# Reading an antibody interface on a DNA-repair enzyme

## The surface under the binder

The surface to be covered was a patch of loops and helices, rich in proline and dotted with charge. A greasy loop segment lay at its center, lysines and acidic residues stood around it, and a helix carried it toward the far edge. It belonged to a methylated-DNA–protein-cysteine methyltransferase from core chlorophytes, a green algal group. Enzymes of this family repair DNA by moving an alkyl group from a damaged base onto one of their own cysteines.

Target sequence: MTIDRPPTAYEERVYTMCSAIPKGRVTTYGDMAKALSPPSCARAVGQAMRRNPFAPKVPCHRVVASDLKLGGFKGSWGTETANVKLKRQMLLEEGVEIEGDLIGRHCVVRAGELQRLVAGKK

The binder was an antibody Fv, with a heavy chain (HC) and a light chain (LC), each numbered sequentially from its first residue.

Starting design, heavy then light chain: VH: EVQLVESGGGLVQPGGSLRLSCAASGFTLRYYDMSWVRQAPGKGLEWVANIYAIGNDTYYLDSLKGRFTISRDNAKNSLYLQMNSLRAEDTAVYYCAREPTLSKGRSYPWGQGTLVTVSS VL: DIQMTQSPSSLSASVGDRVTITCRASQGIGAVLAWYQQKPGKAPKLLLYAASILQSGVPSRFSGSGSGTDFTLTISSLQPEDFATYYCQQYLSDPFTFGQGTKVEIK

Predicted starting complex, target first:
């Protein structure tokens, strides 16, 4: 699988939604899936994020698992360990609160708010 | 083969306008973040403006806002830089480039550049 | 805006030398940094992105390291074709600023 291919229509919808996540905030794969029209599932959103060719402009580092723990990136970027370190650094620079590997709940954008942000981004 | 070819440079008087073009071949421009970067004679590189593939957001060096406009025409597979109210300090070679991301397996080519000279 | 400061501004070295060029960001940029080579009269060419990932077709004597604010480009054994000016660029935050450049001259 080559990373240098046009995104699918689905992937563009995911990336458009991802681009609406504000600096200093995060969302979950599940919340993104719920916010898509039509709705999707967290696993499909995760696959799209792993294939993201526009990082960090499409800020896949702002998408975390439902347990709000900072996990690694998998996909086209370097090793998983290096990706976790980069993700942590980027989130901290953006003002996201992280204690150990846990993301602060007040930083989280839920599906409803995410839908409103996407609509306002036009 | 991926290529970018700039055109539209030339000699222009202060206060004048030019439109630079960048023709892309070997890839579909619409799916890539693109930028203009300039280099004054004997000087370093200066980022000018970009346009994102997702959402078509555009950003500019602050000193150029209101004078320069980046755009693209997906049907012609071309990127543009409209330059208005040109000043002597805008004299430079202007490069069209595919902007880097964090993704492996992509290339980030530059064009050969087009010279803009602003002289009274 | 994020300022990028390169060091040194110029250097002279012999074929076979190890050459190190540094780049410092005015604030943390993670690893979102690129290195470019530019030969006289030519367009810049990307060497490394994501601080340490070698662009396809670039010789393995080039390597990069660093994260946060401090970054290095290393040429492990300088070759005659490495005579050029080198630039770092942060691409985390618009505007995507460049360092002022480092000119490498071969003795």
């Amino acid at each position: 699988m080559t990373i240098d291919r046009p995104p699918t229509a689905y992937e563009e919808r995911v990336y458009t939604m991802c681009s609406a996540i504000p600096k200093g905030r995060v969302t979950t794969y599940g919340d993104m899936a719920k916010a898509l029209s039509p709705p999707s599932c967290a696993r499909a959103v995760g696959q799209a994020m792993r294939r993201n060719p526009f990082a960090p402009k499409v800020p896949c580092h702002r998408v975390v698992a439902s347990d709000l723990k900072l996990g690694g990136f998998k996909g086209s970027w370097g090793t998983e360990t290096a990706n976790v370190k980069l993700k942590r650094q980027m989130l901290l620079e953006e003002g996201v609160e992280i204690e150990g590997d846990l993301i602060g709940r007040h930083c989280v954008v839920r599906a409803g708010e995410l839908q409103r942000l996407v609509a306002g981004k036009k | 083969e991926v290529q970018l070819v700039e055109s539209g440079g030339g000699l222009v008087q202060p206060g004048g306008s030019l439109r630079l073009s960048c023709a892309a071949s070997g890839f579909t421009l619409r799916y890539y973040d693109m930028s203009w970067v300039r280099q004054a004679p004997g000087k370093g590189l200066e980022w000018v403006a970009n346009i994102y593939a997702i959402g078509n957001d555009t950003y500019y060096l602050d000193s150029l806002k209101g004078r320069f406009t980046i755009s693209r025409d997906n049907a012609k597979n071309s990127l543009y830089l409209q330059m208005n109210s040109l000043r002597a300090e805008d004299t430079a070679v202007y490069y069209c480039a595919r902007e880097p991301t964090l993704s492996k397996g992509r290339s980030y080519p530059w064009g050969q550049g087009t010279l803009v000279t602003v002289s009274s | 805006d994020i300022q990028m400061t390169q060091s040194p501004s110029s250097l002279s070295a012999s074929v076979g030398d190890r050459v190190t060029i540094t780049c410092r960001a005015s604030q943390g940029i993670g690893a979102v940094l690129a290195w470019y080579q530019q030969k006289p009269g030519k367009a810049p060419k990307l060497l490394l992105y994501a601080a340490s990932i070698l662009q396809s077709g670039v010789p393995s004597r080039f390597s990069g390291s660093g994260s946060g604010t401090d970054f290095t480009l290393t040429i492990s054994s300088l070759q005659p074709e490495d005579f050029a000016t080198y630039y770092c660029q942060q691409y985390l935050s618009d505007p995507f600023t460049f360092g002022q450049g480092t000119k490498v001259e071969i003795k």

Nothing here was measured in a laboratory: the structures and the effects on binding are all computational predictions.

In the starting model, HC L102 sat at the center, packed against target A55, P56, W77 and L86. HC I54 covered Y15, T16, F54 and V58. HC Y31 rested on P6 and P7, and HC R30 paired with E12. Around target K57 gathered HC D33, Y52 and E99, while HC R106 reached D4 and P53. The light chain contributed less, mainly V32 on P56 and M90, and F96 on K57.

Each mutant below was built from the best design so far, and it replaced that design only if it was computed to be favorable against it.

## CDR-H3 over the P53–P56 loop

The first mutant carried two substitutions, P to A at HC position 100 and L to I at LC position 92. Together they were computed to be strongly unfavorable, so the starting design stayed. HC P100 had made no steady contact with the target, and LC L92 only grazed P56 and M90. The mutant could not be placed reliably on the target, and the contacts do not explain so large a loss.

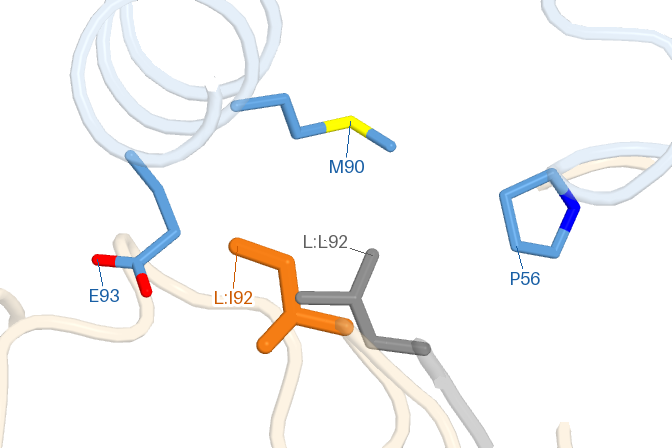
Close-up of L to I at LC position 92, with the old side chain in gray, the new one in orange and target residues P56, M90 and E93 in blue. The close-ups each come from a single predicted structure, whose polar contacts are dashed; some don't hold up in repeat predictions, and the text doesn't count them.

Next came S to T at HC position 103 with R to F at HC position 106. This mutant was computed to be unfavorable and was set aside. S103 had hydrogen-bonded to the backbone of N52 and P53, and T103 kept only the P53 bond. R106 had formed a salt bridge with D4; F106 packed on T2, I3, D4 and P53 instead. A likely reason is that an uncharged ring could not replace arginine's charge pairing with D4.

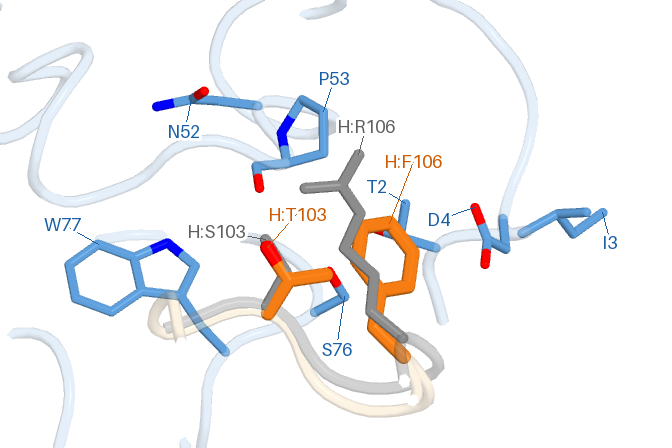
Close-up of S to T at HC position 103 and R to F at HC position 106, with target residues T2, I3, D4, N52, P53, S76 and W77.

Two neighbors then changed at once, T to Y at HC position 101 and L to D at HC position 102. The pair was computed to be strongly unfavorable, and the best design so far held. T101 had bonded to the backbone of P53 and packed on P53 and F54, beside L102 in its greasy site. No dependable placement was found for the mutant. Putting a charged aspartate among A55, P56, W77 and L86 probably cost a good deal, though the bulkier Y101 may have shared the blame.

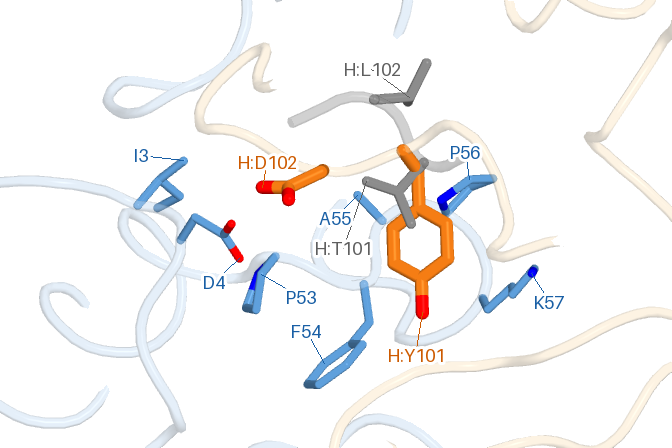
Close-up of L to D at HC position 102 and T to Y at HC position 101, the variant laid onto the earlier design's pose, with target residues I3, D4, P53, F54, A55, P56 and K57.

Another mutant joined E to G at HC position 99 with L to T at HC position 102. It too was computed to be strongly unfavorable and was not kept. E99 had held a salt bridge with K57, which glycine, having no side chain, cannot make. T102 was smaller and more polar than leucine, a poor match for a greasy site. Again the modelled complex was unreliable, so the two losses cannot be weighed separately.

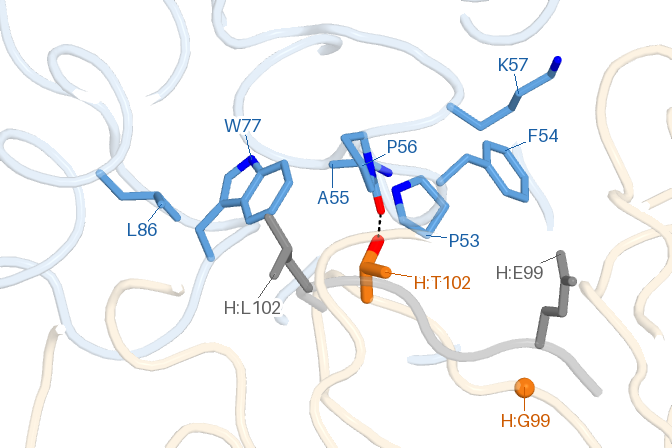
Close-up of L to T at HC position 102 and E to G at HC position 99, with target residues P53, F54, A55, P56, K57, W77 and L86.

## Around K57 and D4

The following mutant had Y to L at HC position 52 and P to L at HC position 100. It was computed to be neither favorable nor unfavorable, and the best design so far did not change. L52 still packed on K57, as Y52 had, and L100 made no steady contact, just like P100. An aromatic ring therefore seemed dispensable at position 52. On the light chain, L92 gained packing on M90 while V32 lost P56.

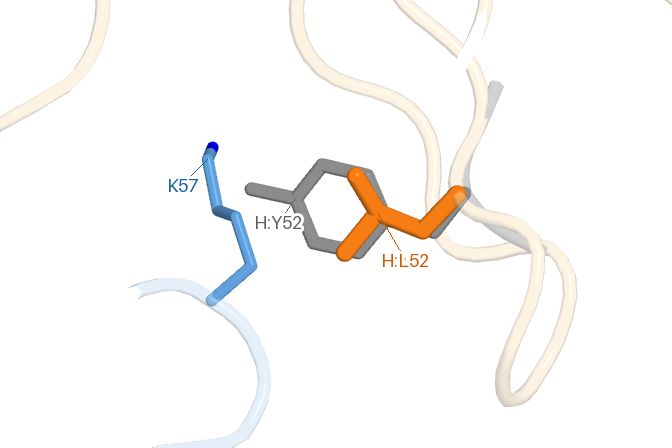
Close-up of Y to L at HC position 52, with target residue K57.

Y to M at HC position 32 was paired with Y to Q at HC position 52. The computed effect was again close to neutral, and neither substitution was carried forward. Y32 had hydrogen-bonded to D4 and packed on it, whereas M32 made only slight contact. Q52 still packed on K57. Elsewhere the salt bridge from HC E99 to K57 disappeared, along with S103's packing on P53 and R106's bond to the P53 backbone. Why these losses cost so little overall is not clear from the contacts.

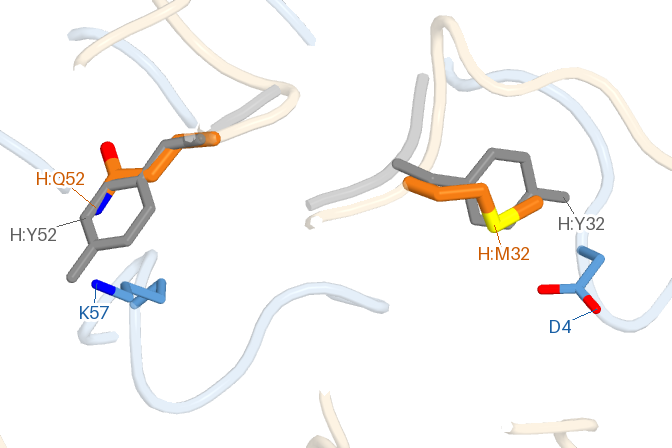
Close-up of Y to Q at HC position 52 and Y to M at HC position 32, with target residues D4 and K57.

L to I at HC position 102 was then combined with R to V at HC position 106. The mutant was computed to be strongly unfavorable and was dropped, with no trustworthy pose to inspect. V106 could not form arginine's salt bridge with D4. I102 was as greasy as leucine but differently branched, so the site may be sensitive to shape as well as polarity. The pairing leaves that unproven.

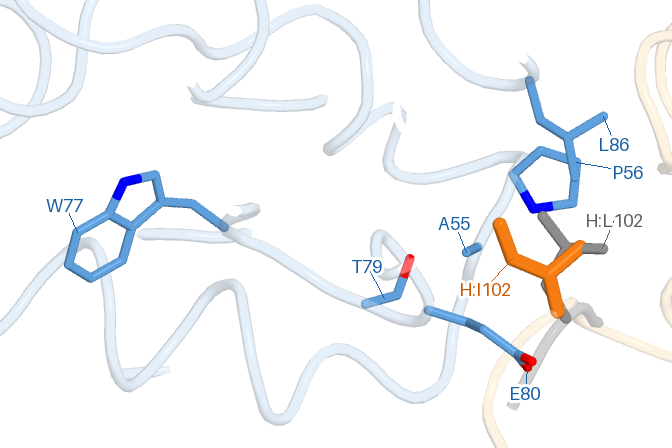
Close-up of L to I at HC position 102, with target residues A55, P56, W77, T79, E80 and L86.

## The Y15–T16 helix and the P6–P7 loop

I to M at HC position 54 arrived with G to S at LC position 30. Overall this was computed to be about neutral, and the best design so far remained in place. M54 kept F54 and gained E12, but lost Y15, T16 and V58. On the light chain, G30 had merely brushed L86 and Q89; S30 packed on Q89 and hydrogen-bonded to E93 through both its backbone and its side chain. Gains at one site may have offset losses at the other.

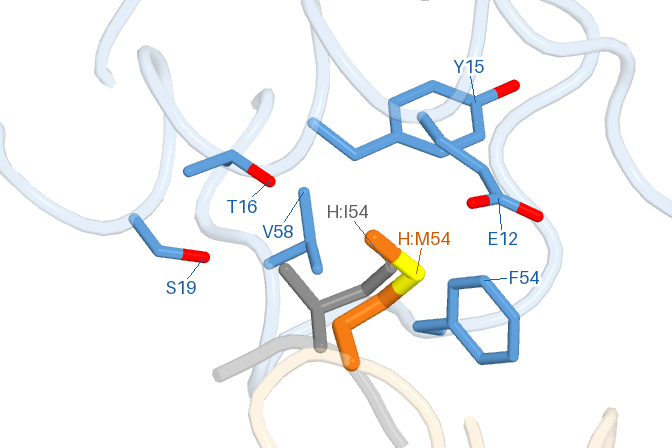
Close-up of I to M at HC position 54, with target residues E12, Y15, T16, S19, F54 and V58.

Y to N at HC position 31 was tested alongside G to T at LC position 28. The result was computed to be strongly unfavorable, and both substitutions were discarded. Y31 had packed on P6 and P7, while LC G28 had only skimmed E93. The mutant's position on the target was uncertain. A small polar asparagine probably suited the two prolines less well than an aromatic ring.

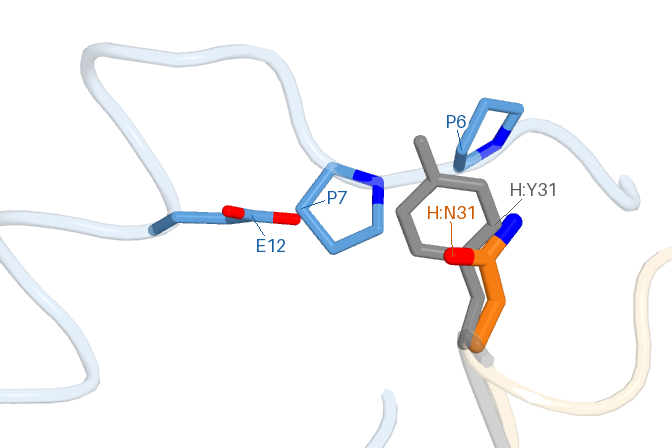
Close-up of Y to N at HC position 31, with target residues P6, P7 and E12.

Position 31 changed again, this time Y to L, together with I to V at HC position 54. This mutant was also computed to be strongly unfavorable and went no further. Leucine is greasy but lacks tyrosine's ring, and valine is one carbon shorter than isoleucine, so both probably filled their sites less fully. With no dependable pose, their shares cannot be divided.

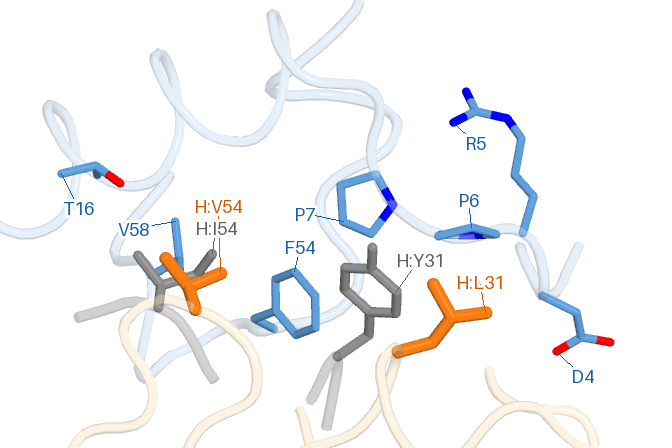
Close-up of I to V at HC position 54 and Y to L at HC position 31, with target residues D4, R5, P6, P7, T16, F54 and V58.

## The outer edge of CDR-H2 and the light chain

The next mutant had G to L at HC position 55 and L to N at LC position 92. It was computed to be favorable and became the best design so far, carrying both substitutions forward. G55 had made no steady contact; L55 lightly touched T16, S19, K121 and K122. N92 stayed at the fringe of P56 and M90, as L92 had. HC D57 gained a salt bridge with K57 as HC E99 lost its own, and LC G30 gained a backbone hydrogen bond to E93. The extra greasy reach of L55 may have helped, but the two substitutions were not separated.

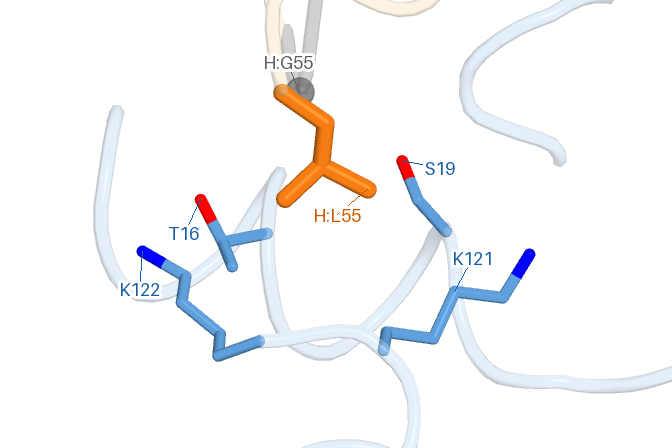
Close-up of G to L at HC position 55, with target residues T16, S19, K121 and K122.

On that background, E to I at HC position 99 was joined by G to S at LC position 30. The pair was computed to be favorable, and both residues entered the best design so far. E99 no longer had a steady partner, and I99 found none either. S30 kept the backbone bond to E93 and added packing on Q89, while HC L55 now packed on S19. The added side chain at LC position 30 is a plausible contributor, though the pair does not prove it.

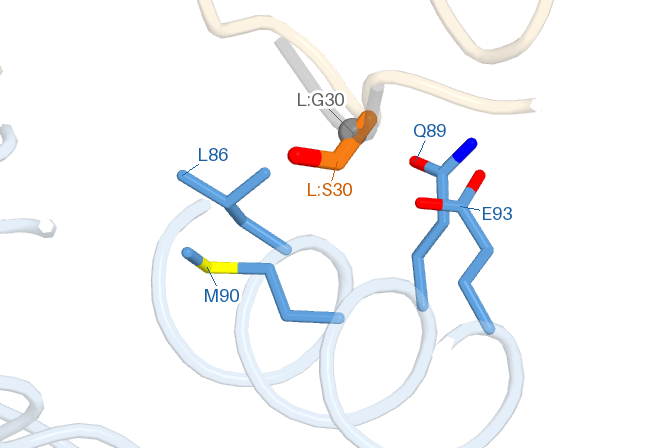
Close-up of G to S at LC position 30, with target residues L86, Q89, M90 and E93.

## From the N52 loop back to E12

S to N at HC position 103 was combined with N back to L at LC position 92. The effect was computed to be roughly neutral, leaving the best design so far untouched. N103 kept the bonds to the N52 backbone and to S76, and added packing on I3 and P53. L92 just grazed P56. Against this, HC T101 lost its bond to and packing on P53, and HC L55 lost S19, so new contacts were probably balanced by old ones given up.

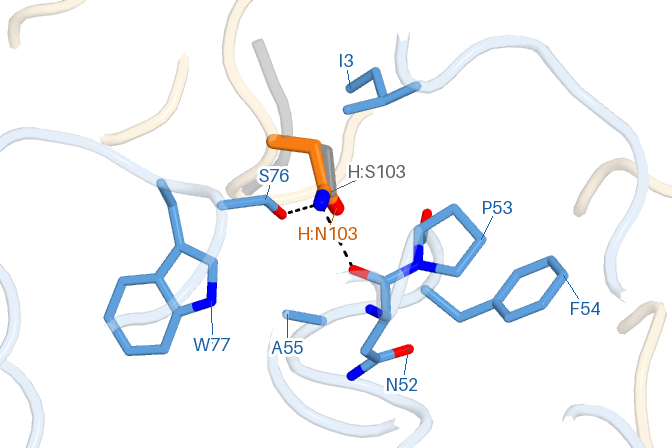
Close-up of S to N at HC position 103, with target residues I3, N52, P53, F54, A55, S76 and W77.

I to F at HC position 54 came with S back to G at LC position 30. The mutant was computed to be unfavorable and was rejected. F54 kept every contact of I54 and added P7 and E12, yet G30 lost the packing on Q89. HC S103 also lost the N52 backbone, and HC Y59 its hydrogen bond to K57. The larger ring may have disturbed its surroundings; more contacts did not mean a better prediction.

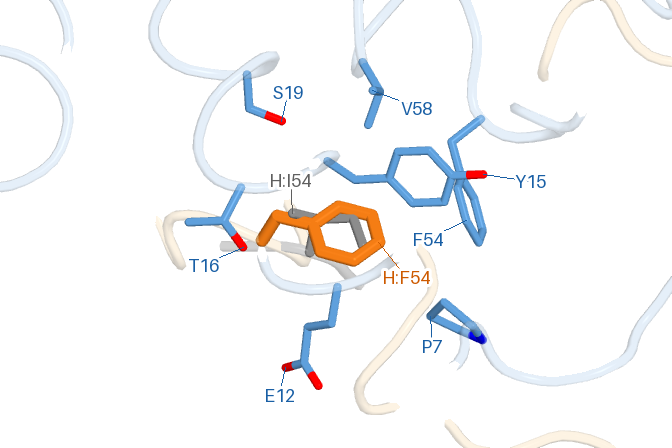
Close-up of I to F at HC position 54, with target residues P7, E12, Y15, T16, S19, F54 and V58.

Y to K at HC position 32 was paired with K to T at HC position 104. Together they were computed to be about neutral, and the best design so far stood. K32 barely met D4, so opposite charge alone did not secure a salt bridge. T104 kept the backbone-to-backbone bond with S76 and added one from its side chain. That gain may have made up for Y32's lost bond to D4.

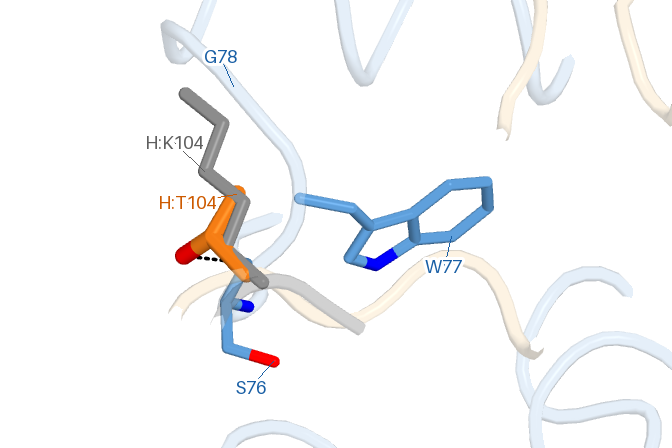
Close-up of K to T at HC position 104, with target residues S76, W77 and G78.

T to I at HC position 101 was made with L to F at HC position 102. The mutant was computed to be strongly unfavorable and was not adopted. I101 still packed on P53 and F54, but could not make threonine's side-chain hydrogen bond. F102 packed on P56, L86 and M90 while losing A55 and W77, including the backbone bond to A55. Phenylalanine was probably too large for leucine's place.

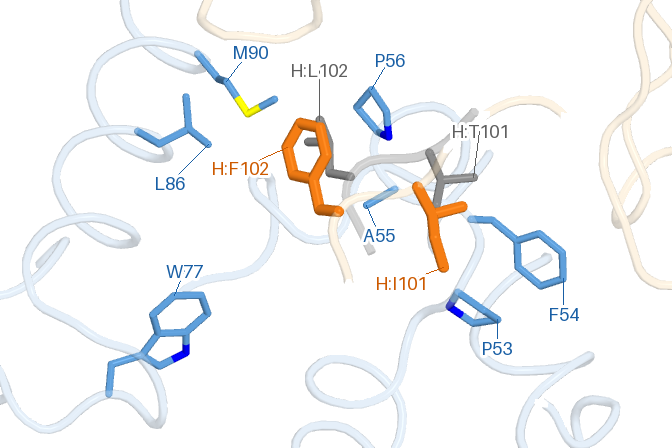
Close-up of L to F at HC position 102 and T to I at HC position 101, with target residues P53, F54, A55, P56, W77, L86 and M90.

The last mutant held R to Y at HC position 30 and Y to R at HC position 52. It was computed to be strongly unfavorable, and the best design so far was retained. Y30 lost the salt bridge with E12. R52 bonded to the backbone of K57 but lay near K121, which has the same charge, and HC D57 lost its salt bridge with K57. Removing a positive charge beside an acid and adding one among lysines probably both hurt.

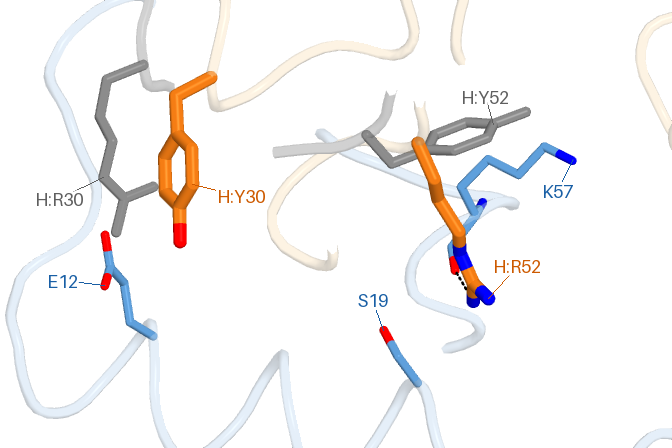
Close-up of Y to R at HC position 52 and R to Y at HC position 30, with target residues E12, S19 and K57.

## The final complex

The overall best was the design with L55 and I99 on HC, and S30 and N92 on LC. It was computed to be strongly favorable against the starting design.

Final design, heavy then light chain: VH: EVQLVESGGGLVQPGGSLRLSCAASGFTLRYYDMSWVRQAPGKGLEWVANIYAILNDTYYLDSLKGRFTISRDNAKNSLYLQMNSLRAEDTAVYYCARIPTLSKGRSYPWGQGTLVTVSS VL: DIQMTQSPSSLSASVGDRVTITCRASQGISAVLAWYQQKPGKAPKLLLYAASILQSGVPSRFSGSGSGTDFTLTISSLQPEDFATYYCQQYNSDPFTFGQGTKVEIK

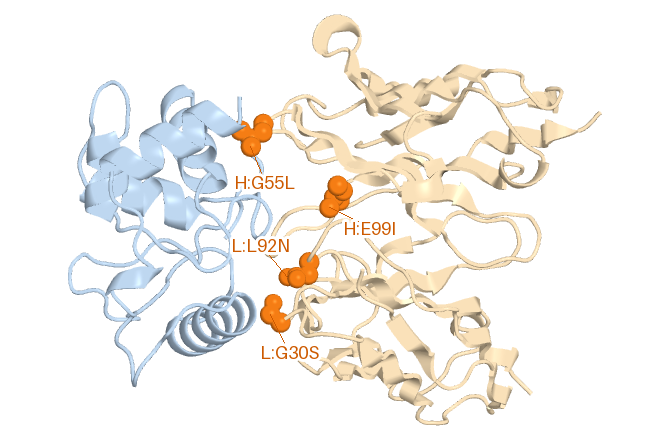
The whole final complex, with the target in pale blue, the binder in pale orange and the side chains that differ from the start shown as orange spheres.

## What this target wants from a binder

The predictions favor leucine at HC position 102, in the greasy site formed by A55, P56 and W77. Aspartate, threonine, isoleucine and phenylalanine all went with strongly unfavorable results there, though always beside a second substitution. With the same caution, they favor threonine at HC 101, which both packs and hydrogen-bonds at P53, and tyrosine at HC 31 against P6 and P7.

At HC 54, isoleucine looks like the safest fit: methionine was tolerated, while valine and phenylalanine appeared in losing pairs. Arginine suits HC 30, facing E12, and HC 106, near D4 and P53. Around K57 and K121, acidic or neutral side chains are the better choice. HC 52 accepted tyrosine, leucine or glutamine, but arginine there came with a large predicted loss.

Some positions are more forgiving. HC 32 tolerated methionine and lysine, and HC 103 tolerated asparagine. At the edge, leucine at HC 55 and serine at LC 30 are promising ways to extend contact toward S19, Q89 and E93, although neither was tested alone. The things to avoid are charge or poorly fitting bulk in the central greasy site, added positive charge near the lysines, and the assumption that more contacts must mean stronger predicted binding.